Reading a minibinder interface, substitution by substitution

The target is an IrrE N-terminal-like domain-containing protein from Companilactobacillus: MSDVTTYLLNYALDNHIGFELLNGIDSDWPSLAIPERNMMFINTNWYKQEELPMVVAHEIGHMLNGDSCYMYDKSGVGKINAESAANKVAIDLLLQYCKDYDIHFNSYIMFLQQFCIPLRYEYIAKRKMVVM

The starting design is a 94-residue minibinder: QKLSLSEKIEKAAKILSKEAELTDGKDAERLRKEVKYLAFIIEAAAIKKGKPLSEITVEDVIEVLEESGGGLSKSFLKKVKKLLKVVLKIVVAN

This is the structural model for those sequences.
Amino acid sequence: MSDVTTYLLNYALDNHIGFELLNGIDSDWPSLAIPERNMMFINTNWYKQEELPMVVAHEIGHMLNGDSCYMYDKSGVGKINAESAANKVAIDLLLQYCKDYDIHFNSYIMFLQQFCIPLRYEYIAKRKMVVM
Amino acid sequence: QKLSLSEKIEKAAKILSKEAELTDGKDAERLRKEVKYLAFIIEAAAIKKGKPLSEITVEDVIEVLEESGGGLSKSFLKKVKKLLKVVLKIVVAN
């Protein structure tokens, strides 16, 4: 498990966010958050391992925002406001990881690419990184 | 006899947990984890639908997943349906 994924799961523990890691299921089962039960399920066998930090950060976002049952689906467009809010929290968490580990990027685009964050968030990432 | 979907899932999970401990079977362990995930999805469907867990049907689960997901939901829905069939076979066999 990567350093950034470990950081995010420790963040969840520190903030009393319940989670379950599923490492033996099929690689294309999505991760899922249910804030009403204080539980998120993380498929650690996700077929795109490079996405896993963003997957975890995204589900933490749903847990913190108290969104009704949501599932990571990179192709999905529904629930635009809740998904956007979860992704903004995910970006904040990933930027904090980079700050804590003294990780620097030459551009905000490289940050988005490193963490598989959709490019439509470039303006938000740019603003947040300028303040850093 | 008239077990709810939730009760069938719970029964299957218990059977698979015992089987995984006794045989160290990788398939039983994999199925146990997938059934645990499925139980979580059913709980999510109950919350989303505002229905008691005992009243959640396969159709309720599919509807919630379709509402939450995108294009990949069709492949995932096929996997959920296949796993439900496996659960039913396990319950009937025991």

The site on the target combines strands carrying L22, L32, I34, M39 and F41 with loops carrying D26, D28, W29, P30, R37 and C69, so hydrophobic and charged side chains lie close together. The binder initially meets it with its second and fourth helices. Every structure and effect described here is a computer prediction, with nothing measured. Each step modifies the best design so far, and substitutions are always in the binder.

We begin with A44L+F76G. A44, in the second helix, rests against the target's I34, and F76, in the fourth, lies on W29 and P30. With the starting design as the baseline, the pair lowers predicted affinity. No reliable binding arrangement emerges, so there are no new contacts to inspect. Glycine removes an aromatic ring and tends to destabilize helices, while leucine may crowd I34, but the two effects cannot be separated.

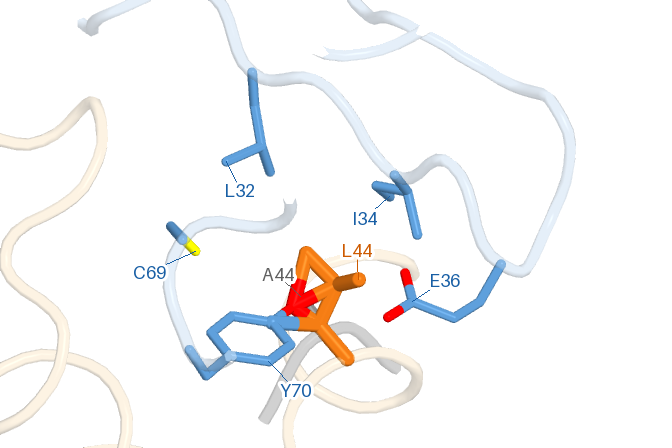
A44L is shown near the target's L32, I34 and E36, with the old side chain gray, the new one orange and target residues blue. Each close-up shows one of several predicted models, with close polar atoms joined by dashes; the description keeps to bonds found in a majority of the models.

Next comes Y37R+L72E. Y37, in the second helix, sits against the target's L22, W29 and F41 and hydrogen bonds to the backbone of P30; L72, in a loop, has no consistent partner. What the pair does is reduce predicted binding. The variant cannot be placed with confidence. A charged arginine probably suits those hydrophobic neighbors poorly, although L72E may contribute.

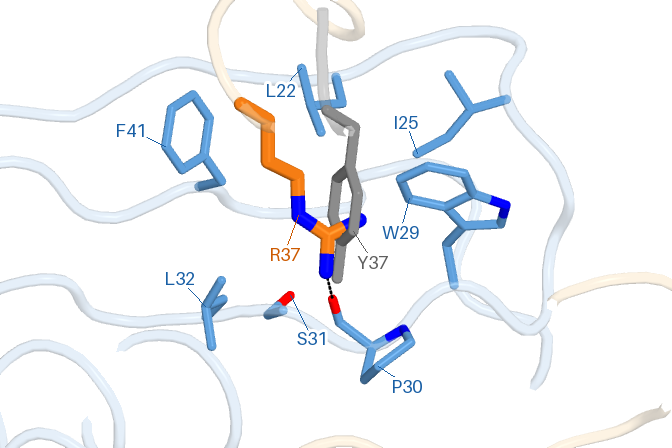
Y37R is shown with the target's L22, W29, P30 and F41.

Y37T+K79L changes the same tyrosine along with the binder's K79, which reaches from the fourth helix to form salt bridges with the target's D26 and D28 and lie against W29. Under these substitutions, the modelled interface becomes much weaker. The binder's position is again uncertain. Threonine is too short to stand in for the ring and leucine cannot pair with an aspartate, so either could be responsible.

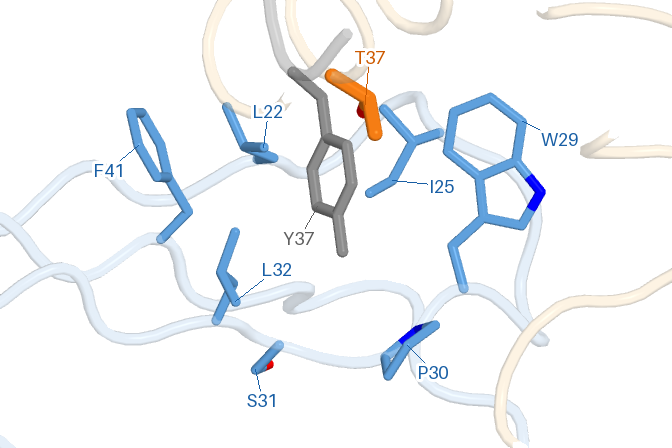
Y37T is shown among the target's L22, W29, P30 and F41.

K79E alters only that lysine, the partner of the target's D26 and D28. Relative to the starting design, it lowers predicted affinity. No dependable structure of the complex results, but a negative charge facing aspartates would be expected to repel them. Because the substitution comes alone, we can tie the loss to this position.

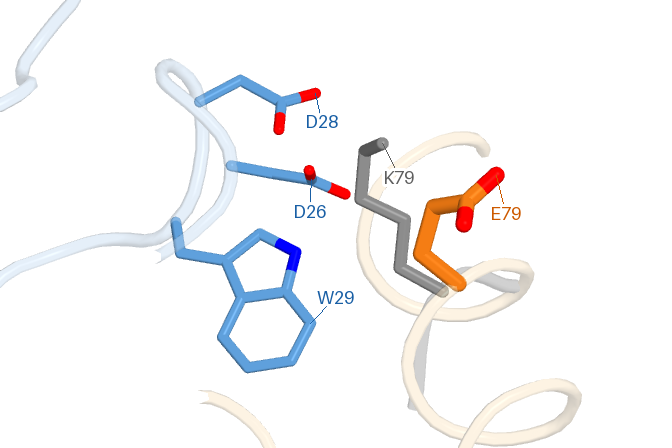
K79E is shown beside the target's D26, D28 and W29.

E43A+K79M changes the same lysine and E43, which forms a salt bridge from the second helix to the target's R37. The pair sharply reduces predicted binding. The geometry is unresolved. Methionine keeps roughly the reach of lysine without its charge, and alanine cannot pair with arginine, so lost charge pairing is a plausible cause, in unknown shares.

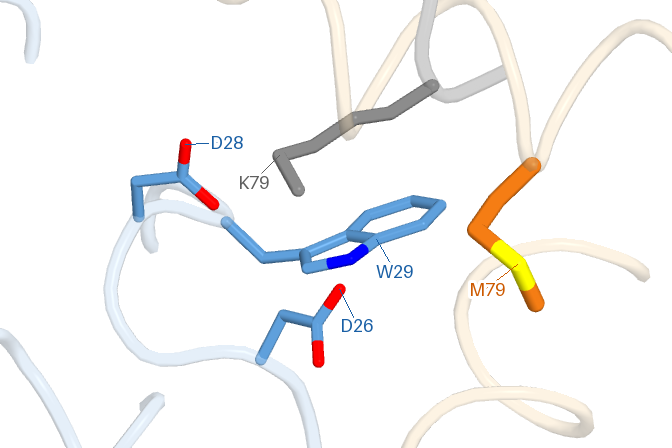
K79M, with the variant laid onto the earlier design's pose, is shown by the target's D26, D28 and W29.

A44V+K79L revisits the alanine against the target's I34 and the lysine beside D26, D28 and W29. The computed interface becomes weaker, and no trustworthy placement is found. Every uncharged or acidic replacement for K79 has now accompanied a loss, which suggests that its positive charge matters, though valine's branched side chain could also be at fault. The starting design remains the best so far.

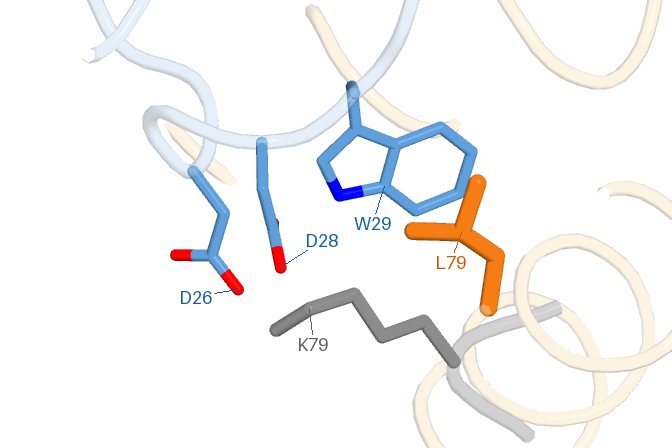
K79L, with the variant laid onto the earlier design's pose, is shown with the target's D26, D28 and W29.

E34M replaces a glutamate in the second helix that touches the target's I25 and sits near the like charge of D26. It keeps predicted affinity about at baseline. Methionine retains I25, reaches W29 and removes the apparent repulsion. That looks attractive, and the contacts do not explain why it brings no gain. It is not kept.

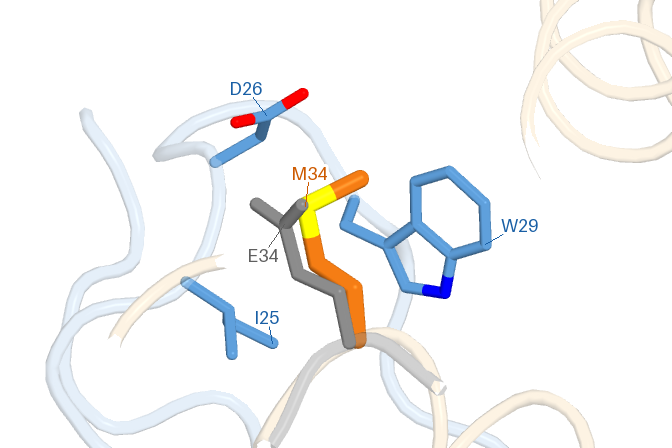
E34M is shown near the target's I25, D26 and W29.

E67L changes a third-helix residue with no lasting hold on the target. What it does is leave predicted binding essentially as it was. L67 makes a backbone hydrogen bond to the target's Y72, a kind of contact that does not call for a particular side chain. This substitution is also set aside.

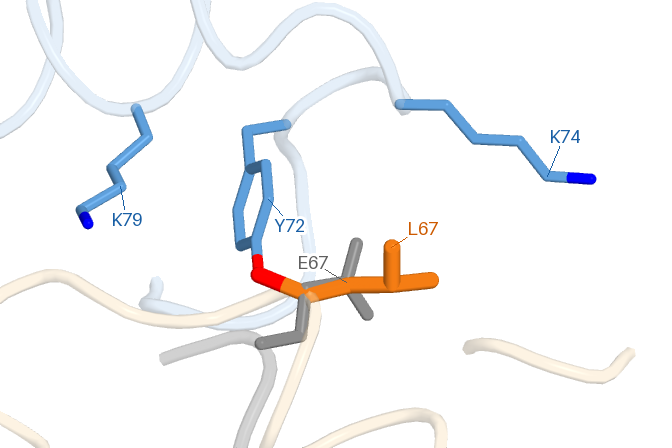
E67L is shown with the target's Y72, K74 and K79.

S68K changes the next residue of that helix, a serine that only grazes the target's C69 and K79. Under this substitution, the modelled interface becomes much stronger. K68 lies against the target's L32, and the binder shifts: its I41 now meets L32 and I34, and its K36 meets F41. Meanwhile the binder's K33 loses its hydrogen bond to N23, and its K79 loses the salt bridge to D28. The long lysine probably reaches a surface that serine cannot and helps seat the second helix. S68K is carried forward in the new best design so far.

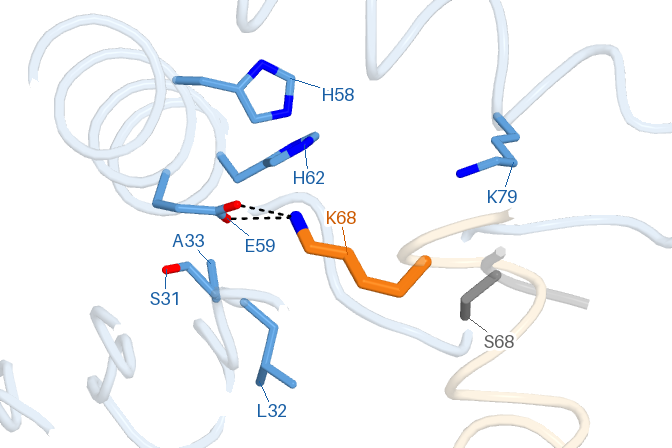
S68K is shown with the target's L32, H58, E59 and H62.

K48L alters a second-helix lysine that, in this new arrangement, hydrogen bonds to the backbone of the target's C69 and lies along C69 and Y70. With the S68K design as the baseline, it greatly lowers predicted affinity. Leucine keeps only the contact with C69, and the binder moves, pulling its R30 away from G24 and I25. Lysine's reach and hydrogen-bonding tip seem to secure this end of the helix.

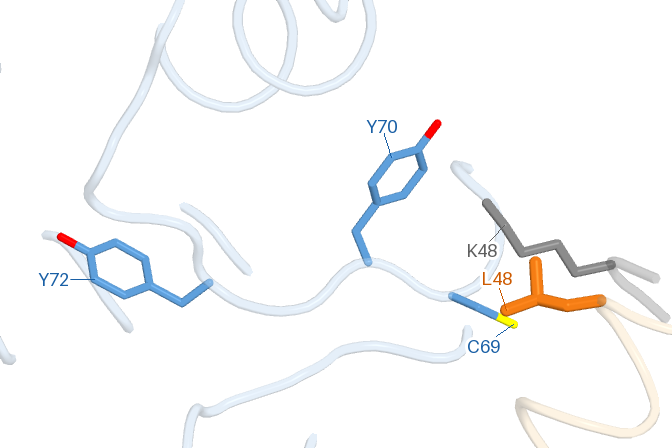
K48L is shown beside the target's C69, Y70 and Y72.

S73R replaces a loop serine that hydrogen bonds to the target's D28. The effect is a large drop in predicted binding. Arginine might seem a natural partner for aspartate, yet R73 finds no stable contact, and the binder shifts, losing its R30 contacts with G24 and I25 and its K33 contact with L22. This spot probably suits a short hydrogen-bond donor better than a long, charged one.

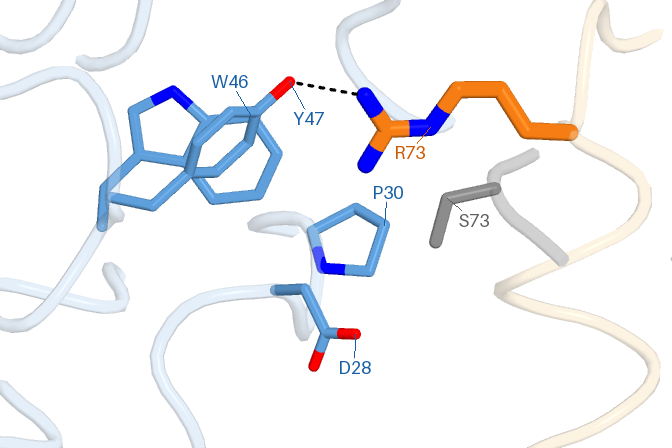
S73R, with the old binder laid onto the new pose, is shown near the target's D28 and P30.

E34K+K48F changes the glutamate, now against the target's W29 and still near D26, and the lysine that holds C69 and Y70. Under this pair, the computed interface becomes much weaker. K34 forms a salt bridge with D26 and touches I25 and W29. F48 meets C69 and Y72 but cannot make the backbone hydrogen bond, and the binder is displaced. Given K48L, losing the lysine is the likelier cause, although E34K is not tested alone.

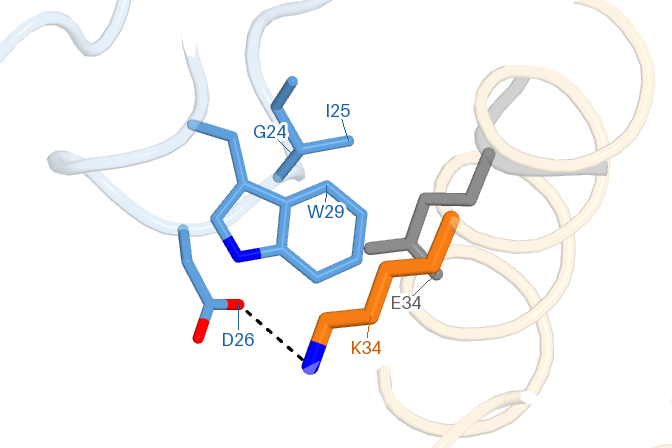
E34K is shown with the target's I25, D26 and W29.

E43Q+K48V changes the glutamate paired with the target's R37 and the same lysine at C69 and Y70. Against the best design so far, it lowers predicted affinity by a large margin. Q43 keeps a hydrogen bond to R37 but has no charge, and V48 hardly reaches C69. Each gives up a polar interaction, and either could account for the decline.

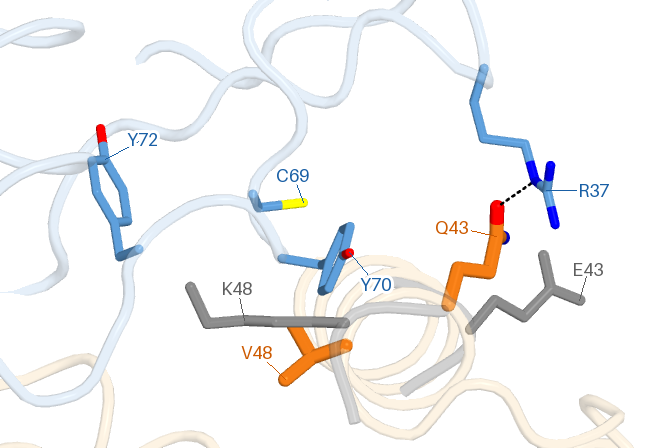
E43Q+K48V is shown with the target's R37, C69 and Y70.

E43N isolates the position that forms the salt bridge with the target's R37. It strongly reduces predicted binding. The shorter, neutral asparagine only brushes R37, the binder shifts, and its I41 leaves L32. Together with the alanine and glutamine variants, this suggests that the position needs a negative charge with enough reach.

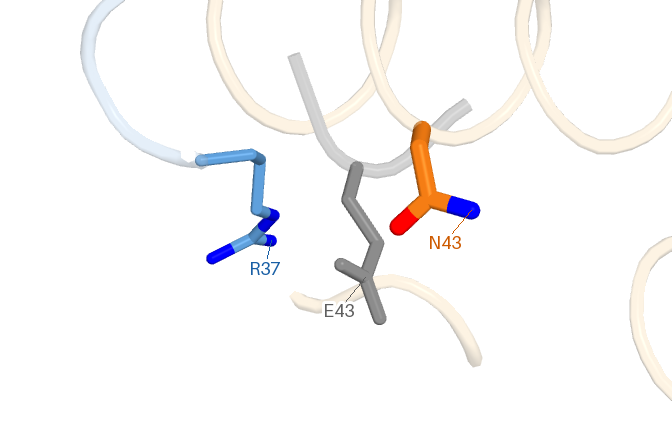
E43N is shown beside the target's R37.

K36A+F40Y changes two residues of the second helix. K36 forms a salt bridge with the target's E20 and touches F41, while F40 lies across I34, R37, M39 and F41. Under this pair, the modelled interface becomes stronger. Y40 keeps the same neighbors, A36 scarcely touches F41, and the binder's R32 takes over the salt bridge to E20, although I41 loses contact with I34. The small alanine may make room for that exchange, or tyrosine may fit the partly polar surface better; neither can be credited alone. Both join S68K in the best design so far.

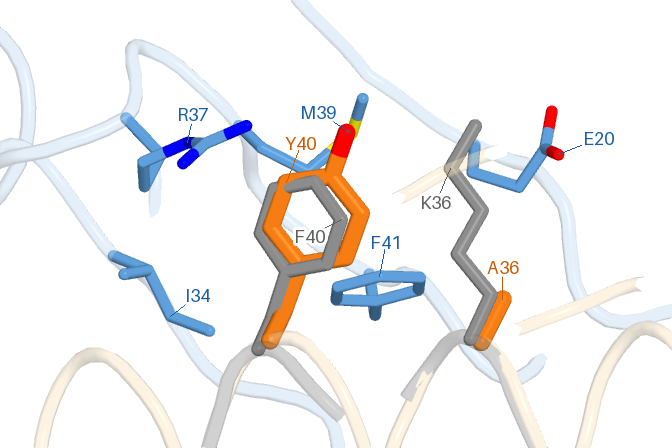
K36A+F40Y is shown with the target's E20, I34, R37, M39 and F41.

A44D+F76L changes an alanine now in only faint contact with the target's I34, E36 and C69, and the phenylalanine on W29 and P30. With the updated design as the baseline, predicted affinity stays about the same. D44 touches I34 but approaches the like charge of E36, and L76 lies against D28 and W29. The binder's R30 gains a salt bridge to D26 as its R32 loses the one to E20. Gains and losses may cancel, and the pair is not kept.

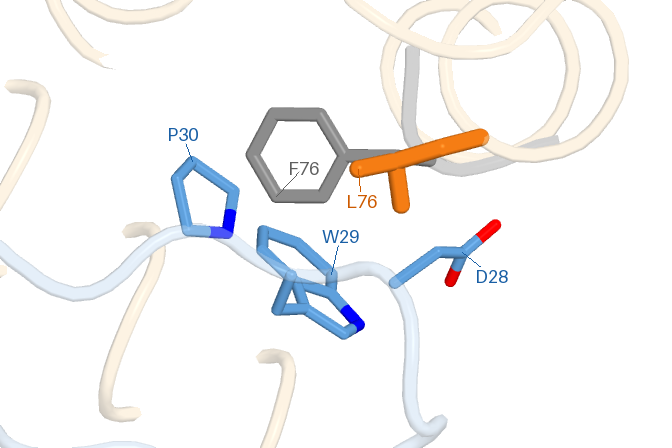
F76L is shown with the target's D28, W29 and P30.

K48L+E67D changes the lysine at the target's C69 and Y70, and a glutamate that now makes a backbone hydrogen bond to the target's K79. The pair greatly reduces predicted binding. L48 again touches only C69, D67 has no persistent contact, and the binder shifts, breaking the bridge from its R32 to E20. The earlier result for K48L alone suggests it could explain the loss without E67D.

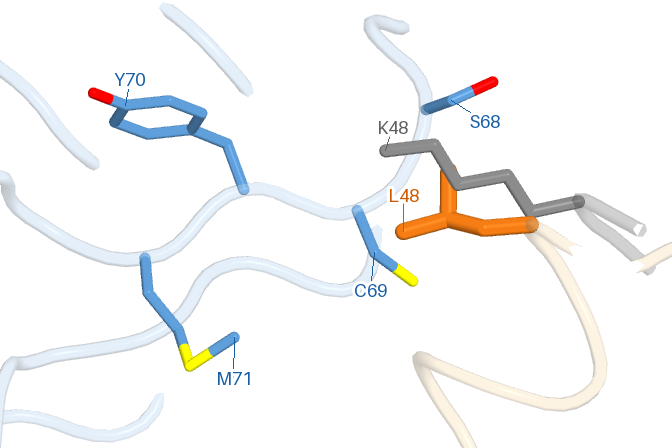
K48L is shown near the target's C69, Y70 and M71.

E34N+K48A changes the glutamate by the target's D26 and W29, and the lysine bonded to the C69 backbone. The computed interface becomes weaker. N34 hydrogen bonds to both the side chain and backbone of D26 and touches I25 and W29, but A48 is almost out of reach of C69 and Y70, and the binder moves. The new bonds apparently fail to make up for the missing lysine.

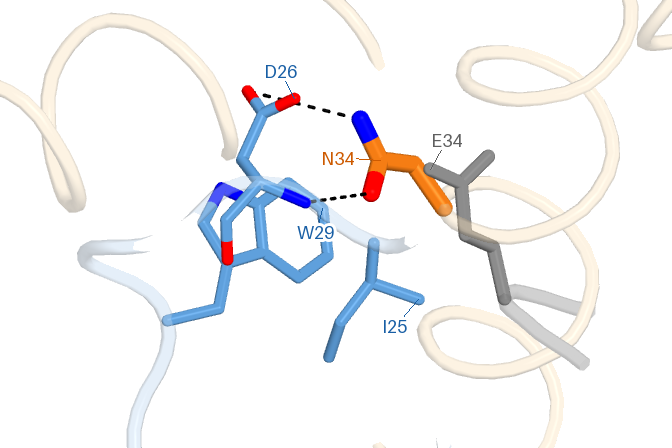
E34N is shown with the target's I25, D26 and W29.

The best design overall carries K36A+F40Y+S68K. Its interface is predicted with confidence, and it is expected to bind much more strongly than the starting design. Its sequence is: QKLSLSEKIEKAAKILSKEAELTDGKDAERLRKEVAYLAYIIEAAAIKKGKPLSEITVEDVIEVLEEKGGGLSKSFLKKVKKLLKVVLKIVVAN

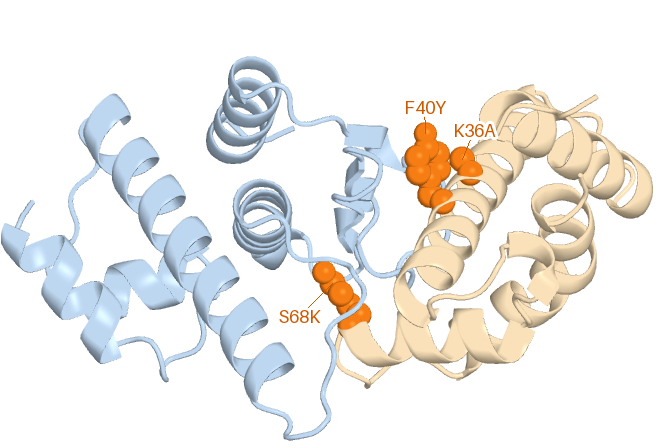
The whole final complex is shown with the target pale blue, the binder pale orange and the side chains that differ from the start as orange spheres.

For this target, the predictions favor a hydrophobic center surrounded by well-placed polar side chains. The binder's aromatic Y37 covers the target's L22, W29, L32 and F41, and Y40 covers I34, M39 and F41. F76, V80 and L83 gather around W29, with leucine apparently tolerated at position 76 alongside A44D. The evidence on these aromatic positions comes from paired substitutions, so it is less firm.

The clearest preferences lie around that center. Binder position 68 favors a long, positive lysine, which in the final model lies on the target's L32 and forms a salt bridge with E59. Position 48 favors lysine for the C69 backbone and Y70, position 43 glutamate for R37, position 73 a small serine for D28, and position 79 lysine for D26. Alanine at 36 works in combination with Y40, leaving the binder's R32 to pair with E20, while positions 34 and 67 give no predicted gain from the single substitutions tried.

The predictions argue against hydrophobic replacements for K48, neutralizing E43, removing or reversing the charge of the binder's K79, arginine at 73 and, less certainly, giving up the ring at 37. They also favor judging the whole interface, since an appealing new contact often comes with a shift that costs others.